Side-chain recognition between a minibinder and an FeS cluster biogenesis domain-containing protein

A phenylalanine on a helical stretch of the target, an FeS cluster biogenesis domain-containing protein, lay at the centre of the site. Around it were a neighbouring valine, a valine-bearing loop and a pair of aspartates. A 76-residue minibinder faced this surface with two helices.

Target sequence: MYVTFTDAAYEKIMNTIPEETRYIKLFYDTDGCGCVVSGVINLVALCEKEERDVDIESNKFHVIADRTKLVFMDDQLTVDWHESGKFQLKSPSQFYNPNMKLHVRV

Starting binder sequence: SYSNRELRWYIRIARKQLLQLRRELRRLLREERRSPTASVRYEIQRQRNTIGVIRRKIRQYTRELIRNIRNGKHNN

This is the structural model for those sequences.
Amino acid sequence: MYVTFTDAAYEKIMNTIPEETRYIKLFYDTDGCGCVVSGVINLVALCEKEERDVDIESNKFHVIADRTKLVFMDDQLTVDWHESGKFQLKSPSQFYNPNMKLHVRV
Amino acid sequence: SYSNRELRWYIRIARKQLLQLRRELRRLLREERRSPTASVRYEIQRQRNTIGVIRRKIRQYTRELIRNIRNGKHNN
Repeated sequence: MYVTFTDAAYEKIMNTIPEETRYIKLFYDTDGCGCVVSGVINLVALCEKEERDVDIESNKFHVIADRTKLVFMDDQLTVDWHESGKFQLKSPSQFYNPNMKLHVRV
Repeated sequence: SYSNRELRWYIRIARKQLLQLRRELRRLLREERRSPTASVRYEIQRQRNTIGVIRRKIRQYTRELIRNIRNGKHNN
């Protein structure tokens, strides 16, 4: 599994996250939709890994995700920053989140 | 790459999630027949997309597991 950040996404994240940030987490969140299984992926900037977090290869950041949620994600993901002021998460086969948030929990 | 034990674990998880997603999709399709709204149609499309990802993951992990067995890779 590999996450590519575009130059635009990289610059926007770097300009947003605090210095002490260690990880960028792909967070699969089911709480916001009321569905048990279907969720939305957002970015979370963190200092600490949890036990279920695994490392994901990436071009720009130390990316992590909950290992039990990887089945919901394609093997190749791209994080982009759209000029409309929104992050986007996509794969070759689909758009995952056209309005992805970056949460800072450092 | 994943070990054979990890591949079997991911396949088991993916199959369980697929069953739950299909149940939810059937519920949404029934709701759409009674009350066809834009929000219900959006949720149906999200469920179909997620089912598609999980089906691709099951195929991928299964192919890798078979390849490992053919190549004599162990359960370590």

All structures and binding effects described here were computed, and are plausible estimates rather than measurements. Each design was made from the best one so far, called the parent.

1. The Tyr10Leu and Thr50Ala design was weighed against the parent, and its predicted binding was judged worse. Binder Tyr10, on the first helix, had grazed target Arg67, Leu70 and Val71, while Thr50, on the second, had rested against target Phe72. No reliable pose emerged. Alanine may have covered that ring less well, but the two effects could not be separated. Neither swap was kept.

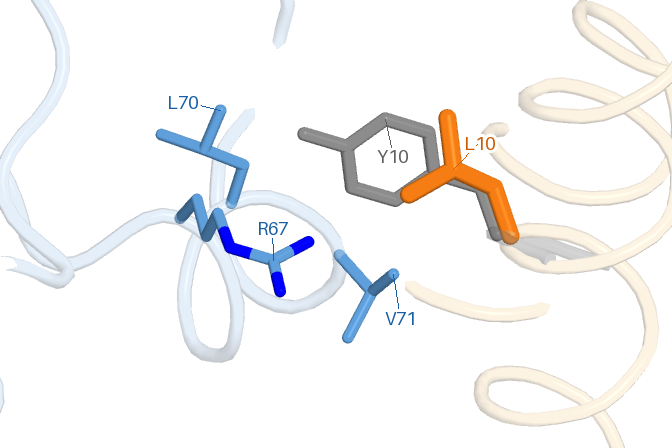
Tyr10Leu laid onto the parent's pose, with the old side chain gray, the new one orange, and target Arg67, Leu70 and Val71 blue. These views use one predicted model apiece and draw its polar contacts as dashes; the discussion ignores those that don't recur across predictions.

2. Against the target, the Arg46Ser and Arg56Leu design was predicted to perform far worse than the parent. On the binder's second helix, Arg46 had hydrogen-bonded to target Ser38 and the Gly39 backbone. Binder Arg56 had formed a salt bridge with target Asp74 and a hydrogen bond with Ser93. The design could not be placed with confidence, but serine probably lacked the reach, and leucine the polarity, to replace these links.

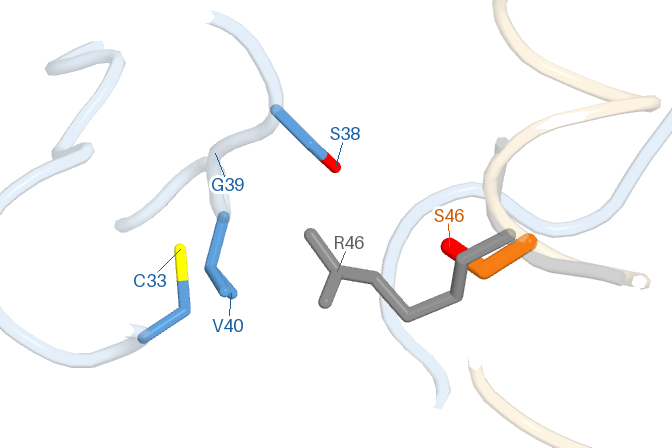
Arg46Ser laid onto the parent's pose, near target Ser38, Gly39 and Val40.

3. Gln17Phe pushed predicted binding sharply upward. On the binder's first helix, glutamine had leaned on target Phe72 alone, whereas phenylalanine reached Val36, Val37, Val71 and Phe72. The ring apparently suited this nonpolar patch by spanning its loop and helix. Binder Arg46 and Gln47 also gained hydrogen bonds to the target loop's backbone, and binder Asn49 gained one to target Gln94. This design became the parent.

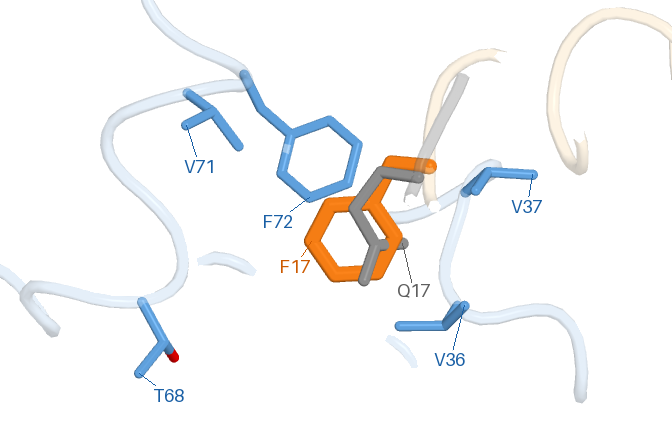
Gln17Phe among target Val36, Val37, Thr68, Val71 and Phe72.

4. When Ile13Asp with Tyr61Ser was compared with the parent, its modelled binding was judged far worse. Binder Ile13 had brushed target Thr68 and Val71, and binder Tyr61 had brushed the same valine. No dependable pose was found. A charge beside Val71, loss of aromatic cover, or both could have been responsible.

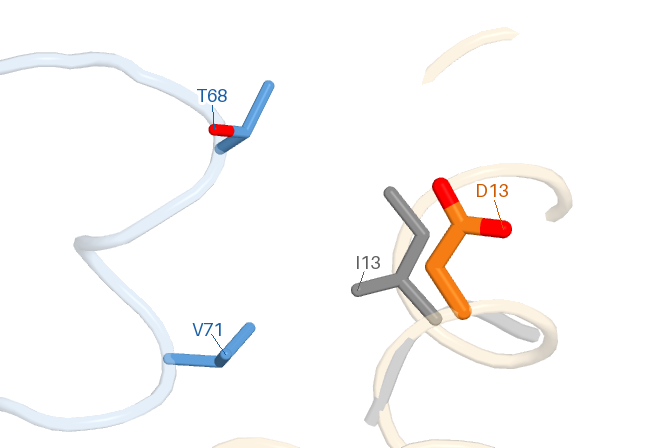
Ile13Asp laid onto the parent's pose, beside target Thr68 and Val71.

5. The Tyr2Gln and Tyr10Leu design was expected to perform on par with the parent. Binder position 2, in a loop, lost its faint contact with target Leu70. Binder Tyr10 had lain against target Arg67 and bonded to its backbone, while leucine only skimmed Arg67 and Thr68. Elsewhere, binder Gln47 and Gln60 lost hydrogen bonds, but Glu6 gained a salt bridge to target Arg67 and Tyr61 settled against target Val71. These changes seemed to cancel, and the parent stayed. The tolerance of Leu10 here cast suspicion on Thr50Ala in the first design.

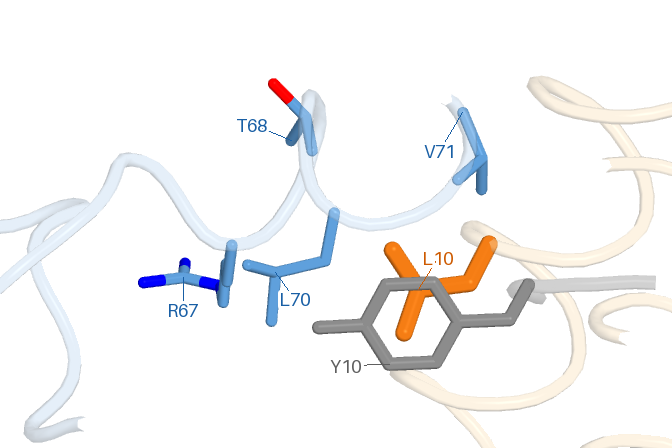
Tyr10Leu beside target Arg67, Thr68, Leu70 and Val71.

6. Phe17Ile with Leu21His drove computed binding steeply downward. Binder Phe17 had spanned the nonpolar patch, and Leu21, a turn further along, had met target Val37. The new pose was uncertain. Branched isoleucine may have been a poor substitute for a broad ring, and histidine a poor partner for valine.

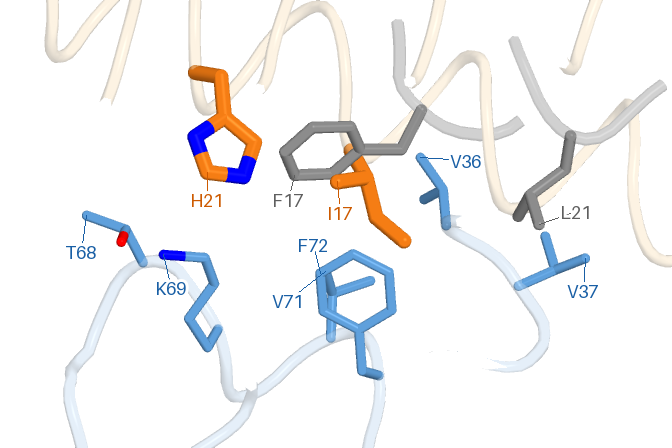
Phe17Ile and Leu21His near target Val36, Val37, Val71 and Phe72.

7. The Arg46Tyr and Val53Leu design was set against the parent, and its predicted binding was rated far worse. Binder Arg46 had bonded to the backbone of target Ser38 and Gly39, while binder Val53 had nestled against target Phe72, Met73 and Asp74. With no trustworthy pose, lost hydrogen bonds and crowding by the larger leucine both remained possible causes.

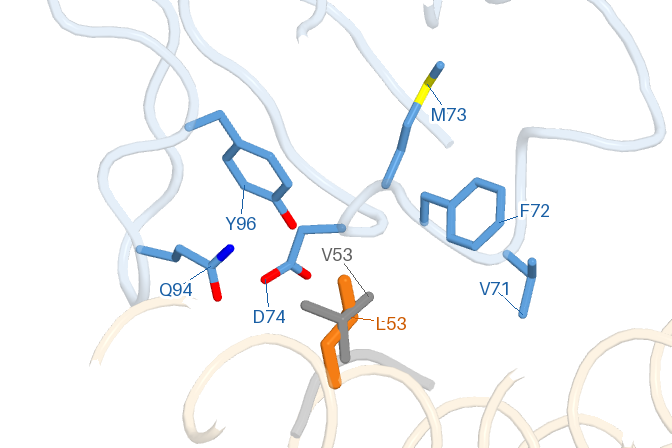
Val53Leu near target Phe72, Met73, Asp74, Gln94 and Tyr96.

8. The Arg56Trp design performed far worse than the parent in the prediction. Binder Arg56 had paired with target Asp74, and tryptophan yielded no settled pose. This lone swap suggested that the position needed a flexible, positive side chain, in keeping with the earlier decline when leucine stood there.

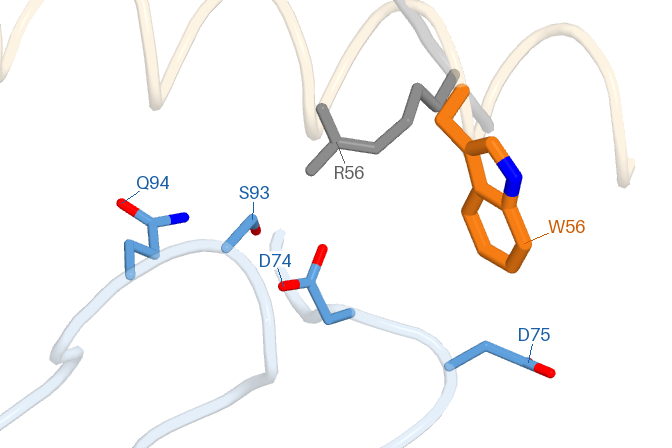
Arg56Trp beside target Asp74, Asp75, Ser93 and Gln94.

9. Leu21Arg with Tyr42Trp sent expected binding a long way down. Binder Leu21 had pressed on target Val37, whereas Tyr42, on the second helix, had scarcely reached target Pro98. A long, charged side chain beside valine was a plausible liability, but the pose was unresolved and the tryptophan could have contributed.

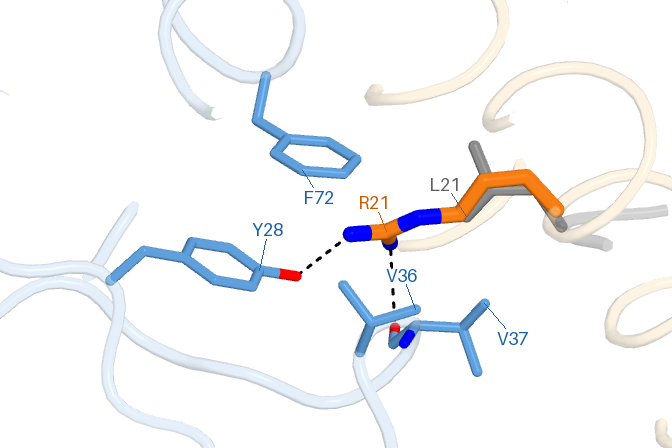
Leu21Arg near target Tyr28, Val36, Val37 and Phe72.

10. Leu21Val with Lys57Val was assessed against the parent, and its computed binding was judged far worse. Binder Leu21 had contacted target Val37. On the second helix, Lys57 had lain along target Val71, bonded to the Met73 backbone and formed a salt bridge with Asp75. No firm pose resulted. Valine could supply neither of lysine's polar links, a likely cost, though one not isolated from the other swap.

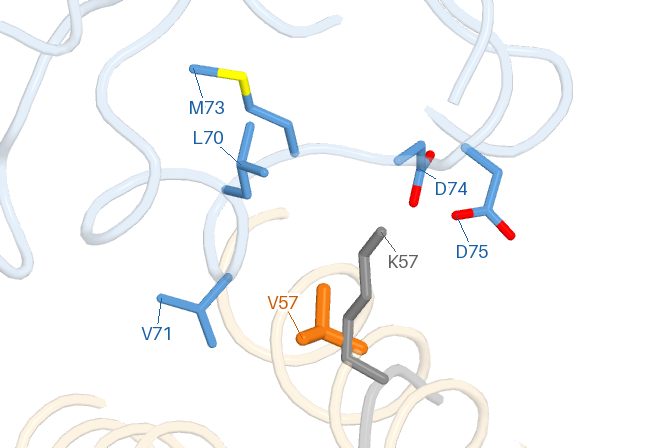
Lys57Val near target Val71, Met73, Asp74 and Asp75.

11. Against the target, the Gln20Glu and Leu21Ala design was predicted to perform far better than the parent. Binder position 20 still only grazed target Val36 and Val37, and Ala21 retained leucine's contact with Val37. Binder Val53 gained contact with target Tyr96, Lys57 with target Met73, and Arg56 replaced Asn49 in bonding to target Gln94. Lys57 lost its salt bridge. The smaller alanine may have let the helices settle differently, but the local contacts did not explain the gain or assign it to either swap. Both were carried forward.

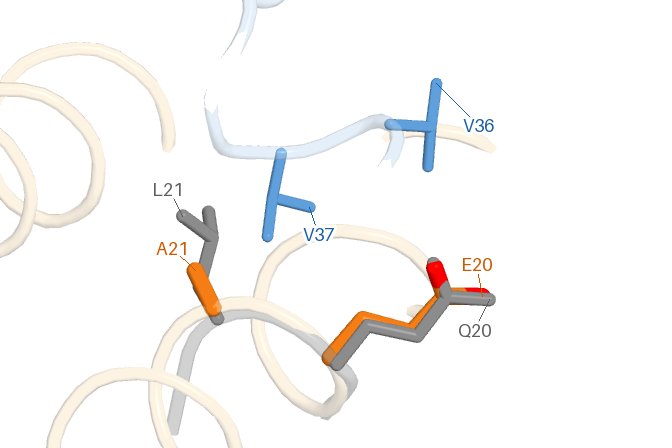
Gln20Glu and Leu21Ala beside target Val36 and Val37.

12. Ile13Leu with Ile54Leu moved modelled binding upward. Binder residue 13 shifted its contact from target Val71 to Thr68, while residue 54, on the second helix, kept target Phe72 and added Val71. Binder Tyr10 gained a hydrogen bond to the backbone of target Arg67. Since both swaps preserved size and nonpolar character, a better match of shape was the likely reason. The pair entered the parent together.

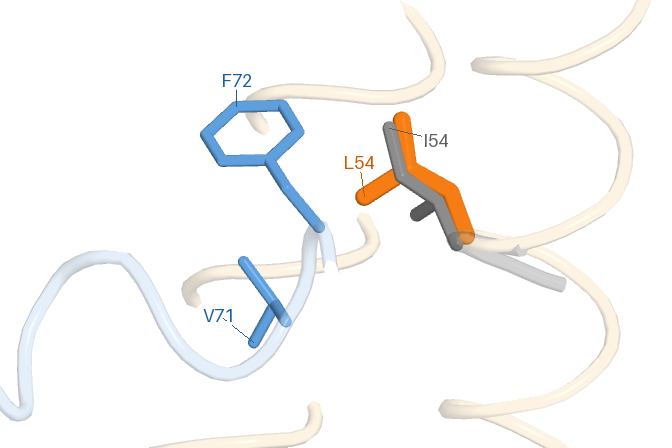
Ile54Leu beside target Val71 and Phe72.

13. The Leu54Asp design was compared with the parent, and its predicted binding was found to be far worse. Binder Leu54 had covered target Val71 and Phe72, and aspartate gave no convincing pose. Burying a carboxylate against these residues would presumably have stripped it of water without offering a polar partner.

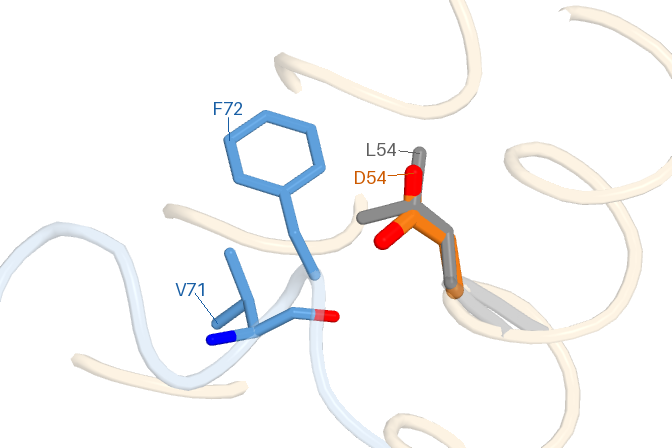
Leu54Asp laid onto the parent's pose, beside target Val71 and Phe72.

14. The Ala14Trp design was expected to perform far worse than the parent. On the binder's first helix, alanine had sat against target Val71. Tryptophan touched both Thr68 and Val71, but the pose moved. Binder Val53 gained target Val71, while Phe17 parted from target Val37 and Val71 and Tyr10 lost its backbone bond. The bulky ring apparently displaced its neighbours.

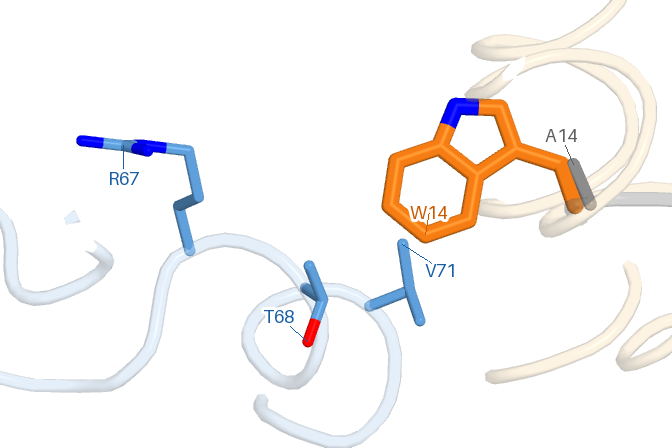
Ala14Trp near target Arg67, Thr68 and Val71, with the parent laid onto the new pose.

15. Gln47Ser left predicted binding essentially where it was. On the binder's second helix, glutamine had hydrogen-bonded to target Ser38 and the Val37 backbone. Serine made no lasting contact, although binder Thr50 now reached target Val37. Either that contact compensated, or the bonds had offered little advantage over bonds to water. The swap was not kept.

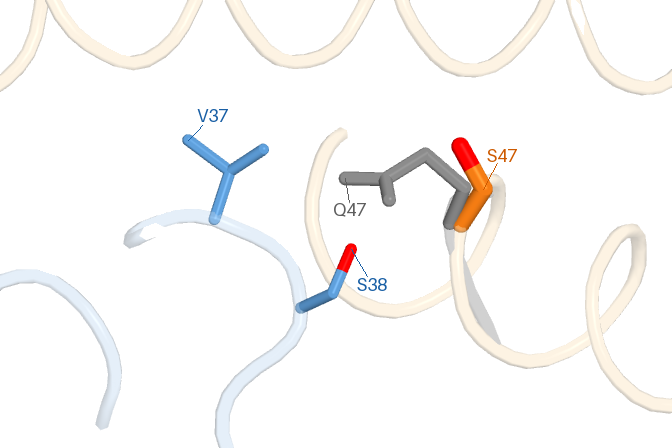
Gln47Ser beside target Val37 and Ser38.

16. Ala14Leu with Val53Asn was weighed against the parent, and its modelled binding was judged far worse. Binder Leu14 only skimmed target Val71, where alanine had fitted closely. Binder Asn53 bonded to the Val71 backbone in place of valine's packing against target Phe72, Met73 and Asp74. The binder shifted, and although its Tyr10 and Tyr42 found new contacts, Phe17 again left target Val37 and Val71. Excess bulk and lost nonpolar packing may both have mattered.

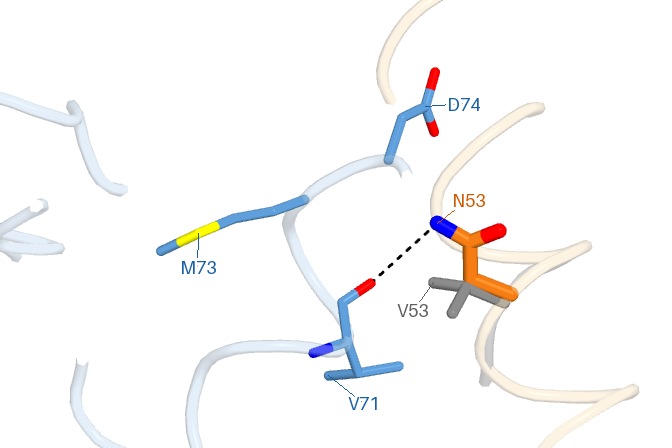
Val53Asn near target Val71, Met73 and Asp74, with the parent laid onto the new pose.

Design 12 was the best overall, with predicted binding far better than that of the start. It carried Ile13Leu, Gln17Phe, Gln20Glu, Leu21Ala and Ile54Leu.

Final binder sequence: SYSNRELRWYIRLARKFLLEARRELRRLLREERRSPTASVRYEIQRQRNTIGVLRRKIRQYTRELIRNIRNGKHNN

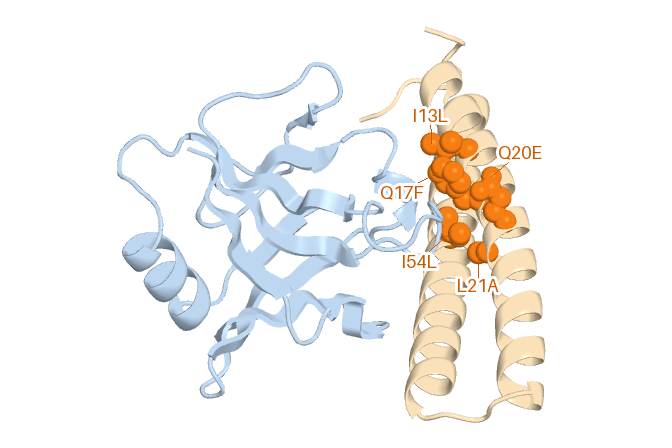
The whole final complex, with the target pale blue, the binder pale orange, and side chains that differ from the start as orange spheres.

The predictions favored a binder that enclosed target Val71 and Phe72 in well-fitted nonpolar side chains and reached across to Val36 and Val37. On the binder, this meant an aromatic ring at 17, a small residue at 14 and an aliphatic one at 54. Paired swaps also supported leucines at 13 and 54, Glu20 with Ala21, and retention of Thr50 and Val53.

Around that core, the predictions favored long, positive binder side chains: most clearly Arg56 facing target Asp74, and probably Arg46 and Lys57 bonding to the target backbone. Binder positions 2, 10 and 47 appeared more forgiving. The changes to avoid were charge against the nonpolar patch, bulk at position 14, and hydrophobic replacement of the basic residues at the rim.